The target was a bacterial O-acetyl-ADP-ribose deacetylase. Its binding site was formed mostly by loops, which met the first and third helices of a 70-residue minibinder.

Target sequence: MTFQIEKKDILDYDVDAIVNAANKELRPGGGVCGQIFSRADDKELEEECKRLAPIEPGQAVVTKGYKLRAKNIIHAVGPIYFDGKQGEKEVLQKAYKSALDLAVENDFKSLVFPLLSSGIYGYPLEEAAEVAVYTIRDFLEDHDLDVTISVLNDKFLNVLKEKNKDWMEK

Starting binder sequence: SKKAEYEALYKQMRIDFKIAKDDAKKIAALIAFLEAILAKMQAEETDGDLDLFDFILFTQAIIEQLKKLQ

Folding the sequences together gives this model.
Amino acid sequence: MTFQIEKKDILDYDVDAIVNAANKELRPGGGVCGQIFSRADDKELEEECKRLAPIEPGQAVVTKGYKLRAKNIIHAVGPIYFDGKQGEKEVLQKAYKSALDLAVENDFKSLVFPLLSSGIYGYPLEEAAEVAVYTIRDFLEDHDLDVTISVLNDKFLNVLKEKNKDWMEK
Amino acid sequence: SKKAEYEALYKQMRIDFKIAKDDAKKIAALIAFLEAILAKMQAEETDGDLDLFDFILFTQAIIEQLKKLQ
């Protein structure tokens, strides 16, 4: 097993699966979600997603990667953040766990995550980064899987690396 | 930008949620207000406006969460 945090476009990975920060309708949205649909093949991916939608926050489903470099897509739905008191942390943890469980169930050996719920869904960066790192690293203690968190800017990269250091020092 | 306007509106909706969540009359009033906003956004929805689509889903999620508090 390995765990890495990289500043790299998630669409540039040649891995068994990448995780889409999906909406519950499994439709093209803004950000990473829209880029995944655009790069994969907007018709065939959308048709597969229609058969699987809707799903609930905390859930995930697997589709083909179509024209992506990644072989598969795991569509995981994180929570919309309200005030931190509506169970958002538990739902975010479940979204990571559901994606990780699907990777193991499908015998995937490599998986790349974005930072779920950190964009328009409004999860505070430090808290979202802690949930991501701690949930993934705790999972990897018992599973043989190579996991990367992929981000596009230094602010996100640095916060994630800080949380990874905190996890190692606990 | 249009994305920045949506983000400001999301921030205000979170504030309004915090104020309303423990008051049944405020919950009902906020639901009605948000349903009116949602209807306007859905009437404006076009293919390819992915930020508006996210905003529609966000507004729906707030309404659903408020209805659970009733």

Three target stretches framed the site: Asn23 to Gly30, Ile80 to Gln86, and Ile120 to Gly122. All structures and binding effects described here were predicted by computer rather than measured. Each mutant was built on and compared with the baseline, the best design up to that point.

## Mutant 1: position 58

The first substitution was phenylalanine 58 to isoleucine, in the binder's third helix, where the ring had rested against target Ile80. Predicted binding was far stronger than in the starting design, and this mutant became the baseline.

Ile58 touched target Ile80, Ile120 and Tyr121, suggesting that a smaller side chain fitted better between these loops. Binder Tyr10 also replaced binder Arg14 in hydrogen bonding to the backbone of target Tyr81 and Tyr121.

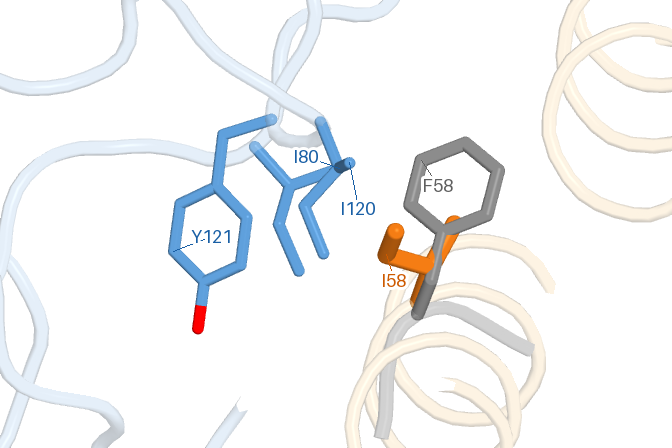
Phenylalanine 58 (gray) to isoleucine (orange), with target Ile80, Ile120 and Tyr121 in blue. These views use one predicted model apiece and draw its polar contacts as dashes; the discussion ignores those that don't recur across predictions.

## Mutant 2: position 54

Aspartate 54 to methionine replaced a third-helix residue that touched target Gly29 and Ile120 and hydrogen bonded to the Gly30 backbone. Predicted affinity decreased, so aspartate stayed.

Methionine lay against target Gly30 and Ile120 but gave up the hydrogen bond and the Gly29 contact, apparently without enough in return.

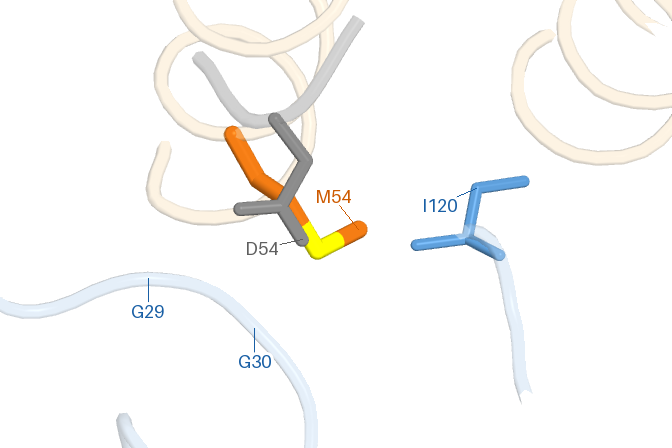
Aspartate 54 to methionine, with target Gly29, Gly30 and Ile120.

## Mutant 3: position 54

Aspartate 54 to isoleucine altered the same partner of target Gly30. In the model, this mutant seemed to bind about as strongly as the baseline, which was retained.

Isoleucine also lacked the hydrogen bond, but it kept target Gly29 and Ile120 and reached Asn23. Suitable packing could perhaps offset the missing polar interaction.

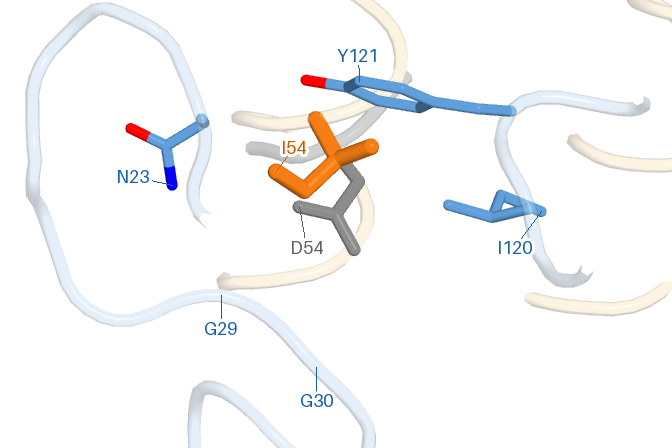
Aspartate 54 to isoleucine, with target Asn23, Gly29, Gly30 and Ile120.

## Mutant 4: position 61

Alanine 61 to arginine lengthened a third-helix side chain that touched target Ile80. The computed outcome was a wash, and alanine stayed.

Arginine added contacts with target Lys24 and Pro57 and hydrogen bonds to Tyr121 and the Gly78 backbone. The cost of immobilizing a long, charged side chain and stripping away its water may have cancelled these gains.

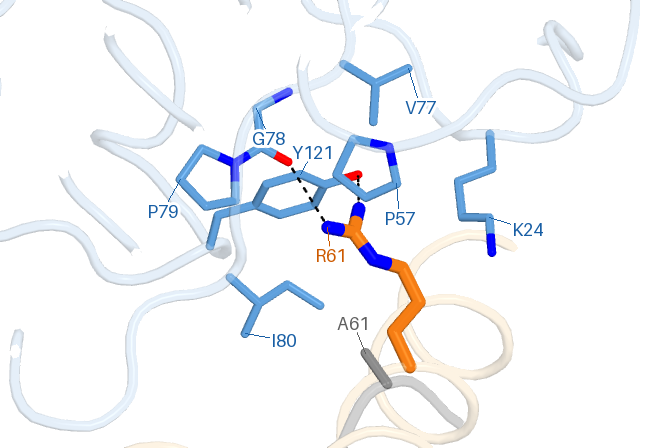
Alanine 61 to arginine, with target Lys24, Pro57, Gly78, Ile80 and Tyr121.

## Mutant 5: position 17

Phenylalanine 17 to histidine changed a first-helix ring lying against target Phe82 and Gln86. The substitution was predicted to be highly detrimental to binding and was dropped.

Histidine kept only Phe82, and binder Arg14 and Lys18 lost contact with target Phe82 and Asp83, respectively. The smaller, more polar ring probably covered this loop less well.

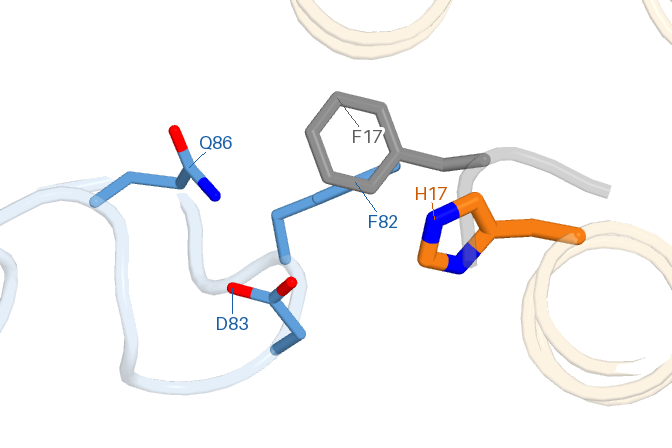
Phenylalanine 17 to histidine, with target Phe82, Asp83 and Gln86.

## Mutant 6: positions 18 and 64

Lysine 18 to serine came with glutamate 64 to methionine. The lysine had touched target Asp83, and the glutamate had formed a salt bridge with target Lys24. The mutant was expected to bind about as well as the baseline and was not kept.

Serine only grazed Asp83, and methionine found no lasting partner. The original contacts may have contributed little, as is common for charged residues exposed to water.

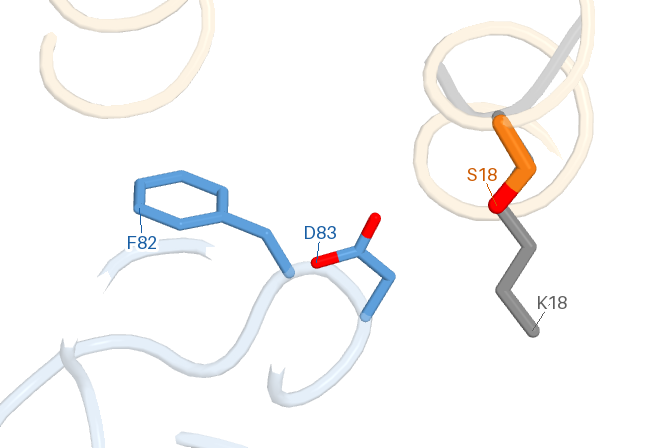
Lysine 18 to serine, with target Phe82 and Asp83.

## Mutant 7: positions 33 and 62

Phenylalanine 33 to lysine, in the second helix, accompanied isoleucine 62 to histidine, in the third. Only the isoleucine had steadily touched the target, at Phe82. Modelled binding was stronger, and both substitutions entered the baseline.

His62 still met target Phe82, now joined by binder Ala61, while Lys33 made no stable contact. Ring-to-ring packing or a more polar binder surface might have helped, but neither substitution was tested alone.

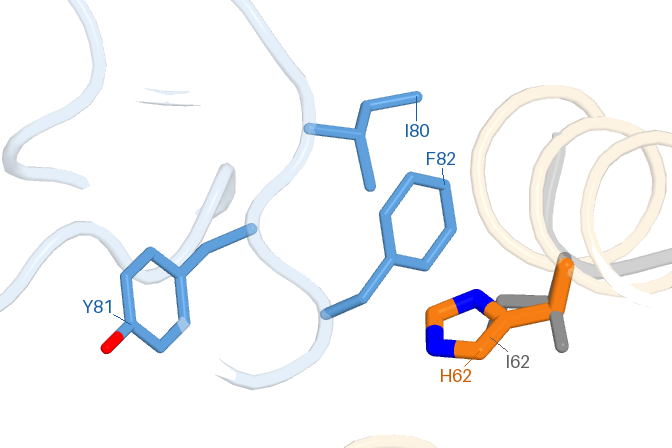
Isoleucine 62 to histidine, with target Ile80, Tyr81 and Phe82.

## Mutant 8: position 50

Leucine 50 to tyrosine put a ring where the third helix met target Pro28 and Gly29. Predicted affinity was essentially maintained, and leucine stayed.

Tyrosine touched the same residues, so its extra bulk apparently found nothing more to hold.

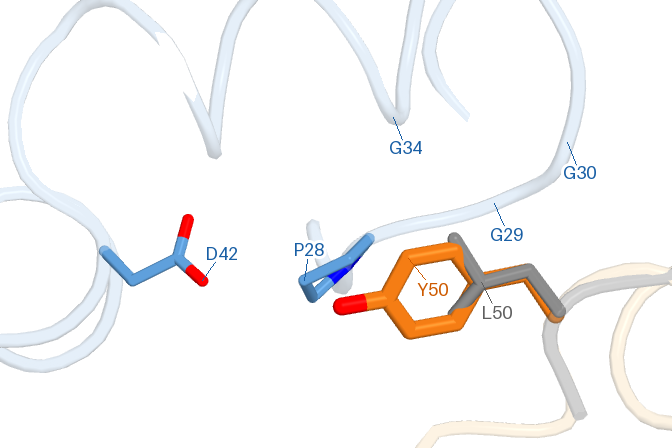
Leucine 50 to tyrosine, with target Pro28, Gly29 and Gly30.

## Mutant 9: positions 17 and 53

Phenylalanine 17 to isoleucine was paired with phenylalanine 53 to tyrosine. The former ring had touched target Phe82, Asp83 and Gln86, and the latter target Asn23, Glu25 and Arg27. In the prediction, the mutant seemed to bind less strongly, and it was set aside.

Ile17 retained only Phe82, Tyr53 lost Asn23, and binder Tyr10 lost its hydrogen bonds. New contacts with target Phe82 elsewhere apparently did not compensate. Poorer coverage at position 17 would echo the histidine result, though either substitution could have contributed.

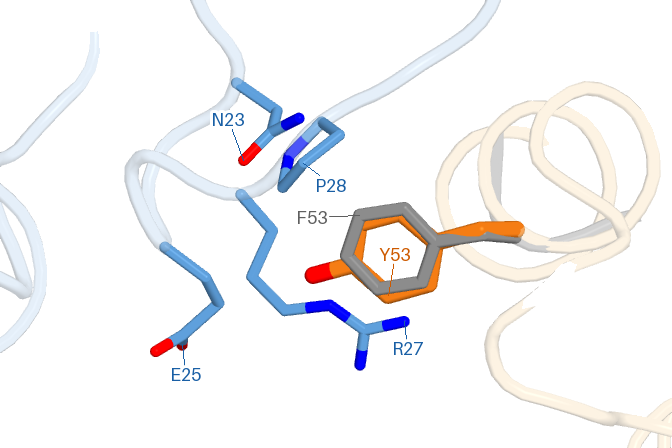
Phenylalanine 53 to tyrosine, with target Asn23, Glu25 and Arg27.

## Mutant 10: positions 10 and 65

Tyrosine 10 to phenylalanine came with glutamine 65 to arginine. The tyrosine had hydrogen bonded to the backbone of target Tyr81 and Tyr121, while the glutamine had touched target Phe82 and hydrogen bonded to Gln86. The predicted result was neither gain nor loss, and the baseline stood.

Those hydrogen bonds disappeared, but Phe10 nestled against target Ile80, Ile120 and Tyr121, and Arg65 still touched Phe82 and Gln86. Added nonpolar contact may have balanced the loss.

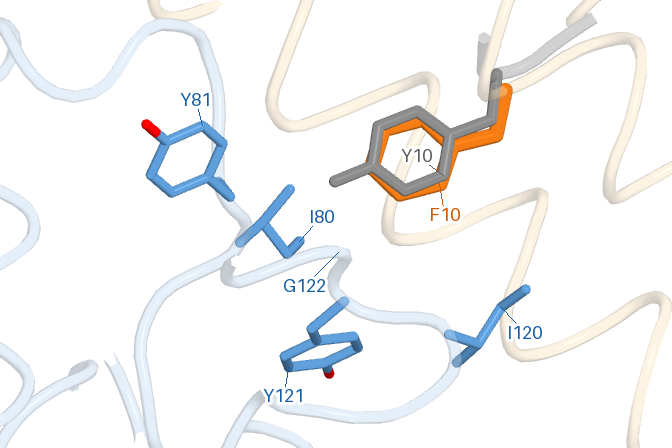
Tyrosine 10 to phenylalanine, with target Ile80, Tyr81, Ile120 and Tyr121.

## Mutant 11: position 55

Phenylalanine 55 to alanine removed a third-helix ring that touched target Ile120. This was predicted to benefit binding, and it joined the baseline.

Ala55 made no persistent target contact. Binder Tyr10 now leaned on target Ile120, giving up its hydrogen bonds and its contact with Tyr121. Removing the ring may have relieved crowding, but the contacts alone did not explain the gain.

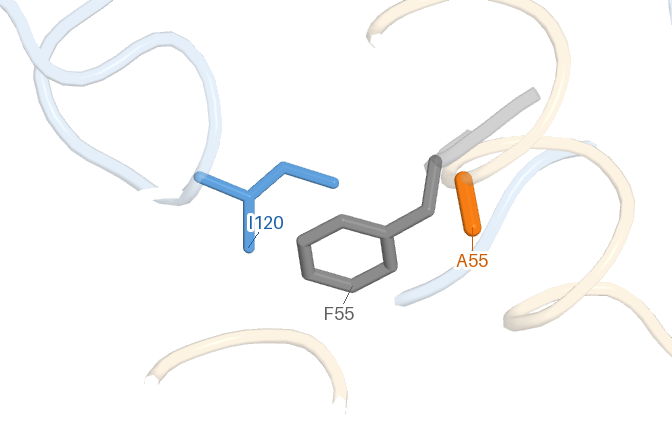
Phenylalanine 55 to alanine, with target Ile120.

## Mutant 12: position 17

Phenylalanine 17 to lysine placed a positive charge where the ring had covered target Phe82, Asp83 and Gln86. The mutant was expected to bind far less tightly and was discarded.

Lysine formed a salt bridge with Asp83 but lost the ring's packing, while binder Lys21 lost its own bridge to that aspartate. Trading one charge pair for another probably could not repay the lost nonpolar contact.

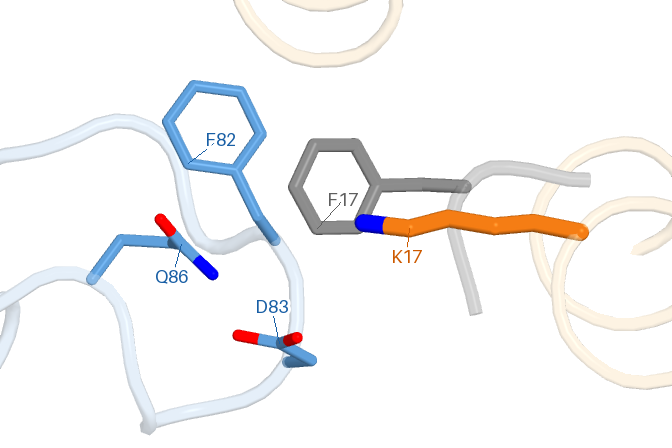
Phenylalanine 17 to lysine, with target Phe82, Asp83 and Gln86.

## Mutant 13: position 50

Leucine 50 to tyrosine, beside target Pro28 and Gly29, was repeated on the baseline carrying Ala55. Computed binding was about as strong as before, and leucine remained.

Tyrosine again kept the same partners, consistent with a tolerant position.

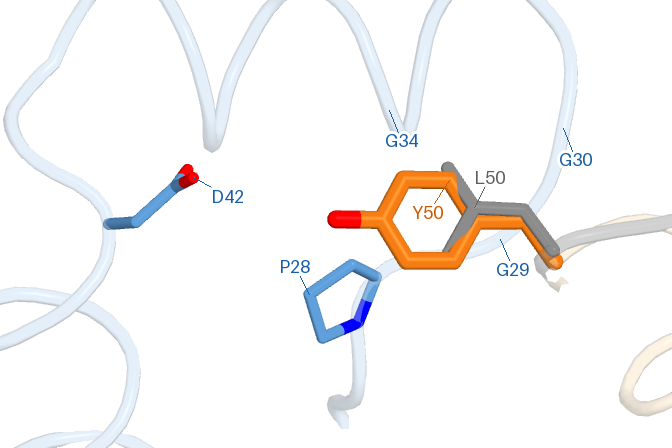
Leucine 50 to tyrosine, with target Pro28, Gly29 and Gly30.

## Mutant 14: position 50

Leucine 50 to methionine offered target Pro28 and Gly29 an unbranched partner. Predicted affinity held roughly steady, and the baseline was unchanged.

Methionine preserved both contacts, suggesting that exact shape mattered little here.

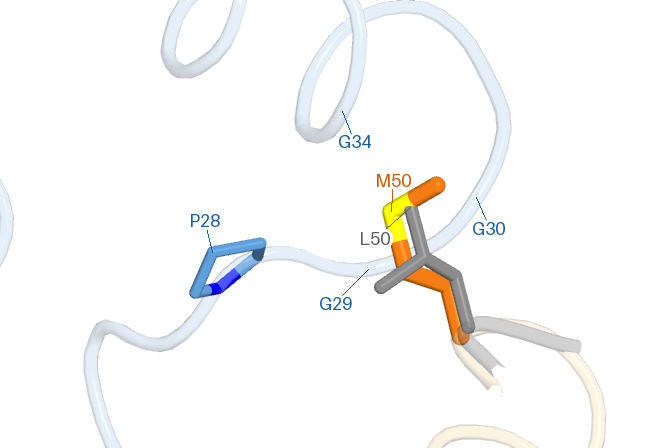
Leucine 50 to methionine, with target Pro28, Gly29 and Gly30.

## Mutant 15: position 61

Alanine 61 to methionine enlarged the small residue against target Ile80. The modelled mutant appeared to bind less strongly, so alanine stayed.

Methionine still touched only Ile80. Elsewhere, the first helix gained contacts with target Phe82 and Ile120, but binder Lys18 and Lys21 lost hold of target Asp83. Bulk here may carry a cost that arginine offset with hydrogen bonds and methionine could not.

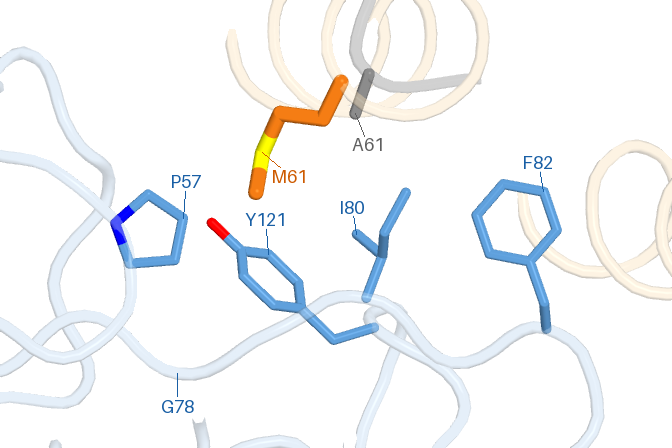
Alanine 61 to methionine, with target Ile80, Phe82 and Tyr121.

## Mutant 16: positions 50 and 58

Leucine 50 to valine accompanied isoleucine 58 to glutamate. The leucine had touched target Pro28 and Gly29, and the isoleucine target Ile80, Ile120 and Tyr121. The predicted outcome was a wash, and neither was kept.

Valine added target Gly30, while glutamate kept Ile80 and Tyr121. Size may have mattered more than hydrophobicity at position 58, although the two substitutions could have offset each other.

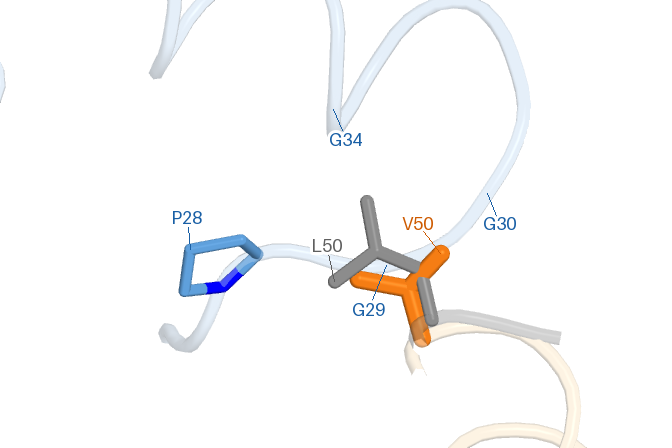
Leucine 50 to valine, with target Pro28, Gly29 and Gly30.

## The final design and the target's preferences

The best design was mutant 11, predicted to bind far better than the start, with a confidently modelled interface. It carried phenylalanine 58 to isoleucine, phenylalanine 33 to lysine, isoleucine 62 to histidine and phenylalanine 55 to alanine.

Final binder sequence: SKKAEYEALYKQMRIDFKIAKDDAKKIAALIAKLEAILAKMQAEETDGDLDLFDAILITQAHIEQLKKLQ

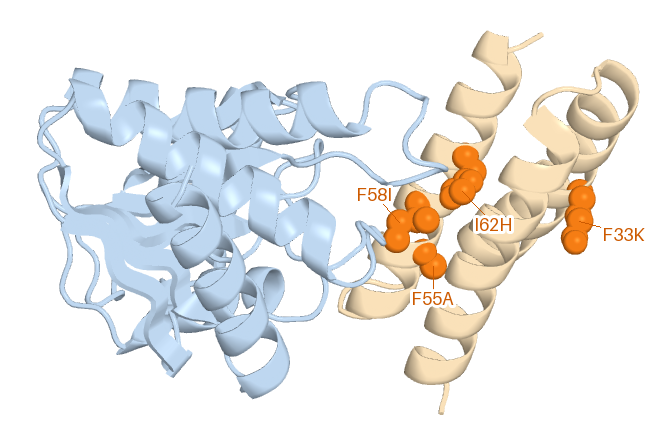
The final complex, with the target pale blue, the binder pale orange and the side chains that differ from the start as orange spheres.

The predictions favored an interface carried by phenylalanine at binder position 17, covering target Phe82, Asp83 and Gln86, and a compact residue such as isoleucine at 58, between target Ile80, Ile120 and Tyr121. They also favored alanine at binder position 55 and, as a pair, Lys33 and His62. Aspartate or isoleucine served at 54, and alanine or arginine at 61, while position 50 accepted several nonpolar or aromatic shapes.

The choices to avoid, by these predictions, were polar or charged replacements at binder position 17, phenylalanine at 55 or 58, and methionine at 54 or 61.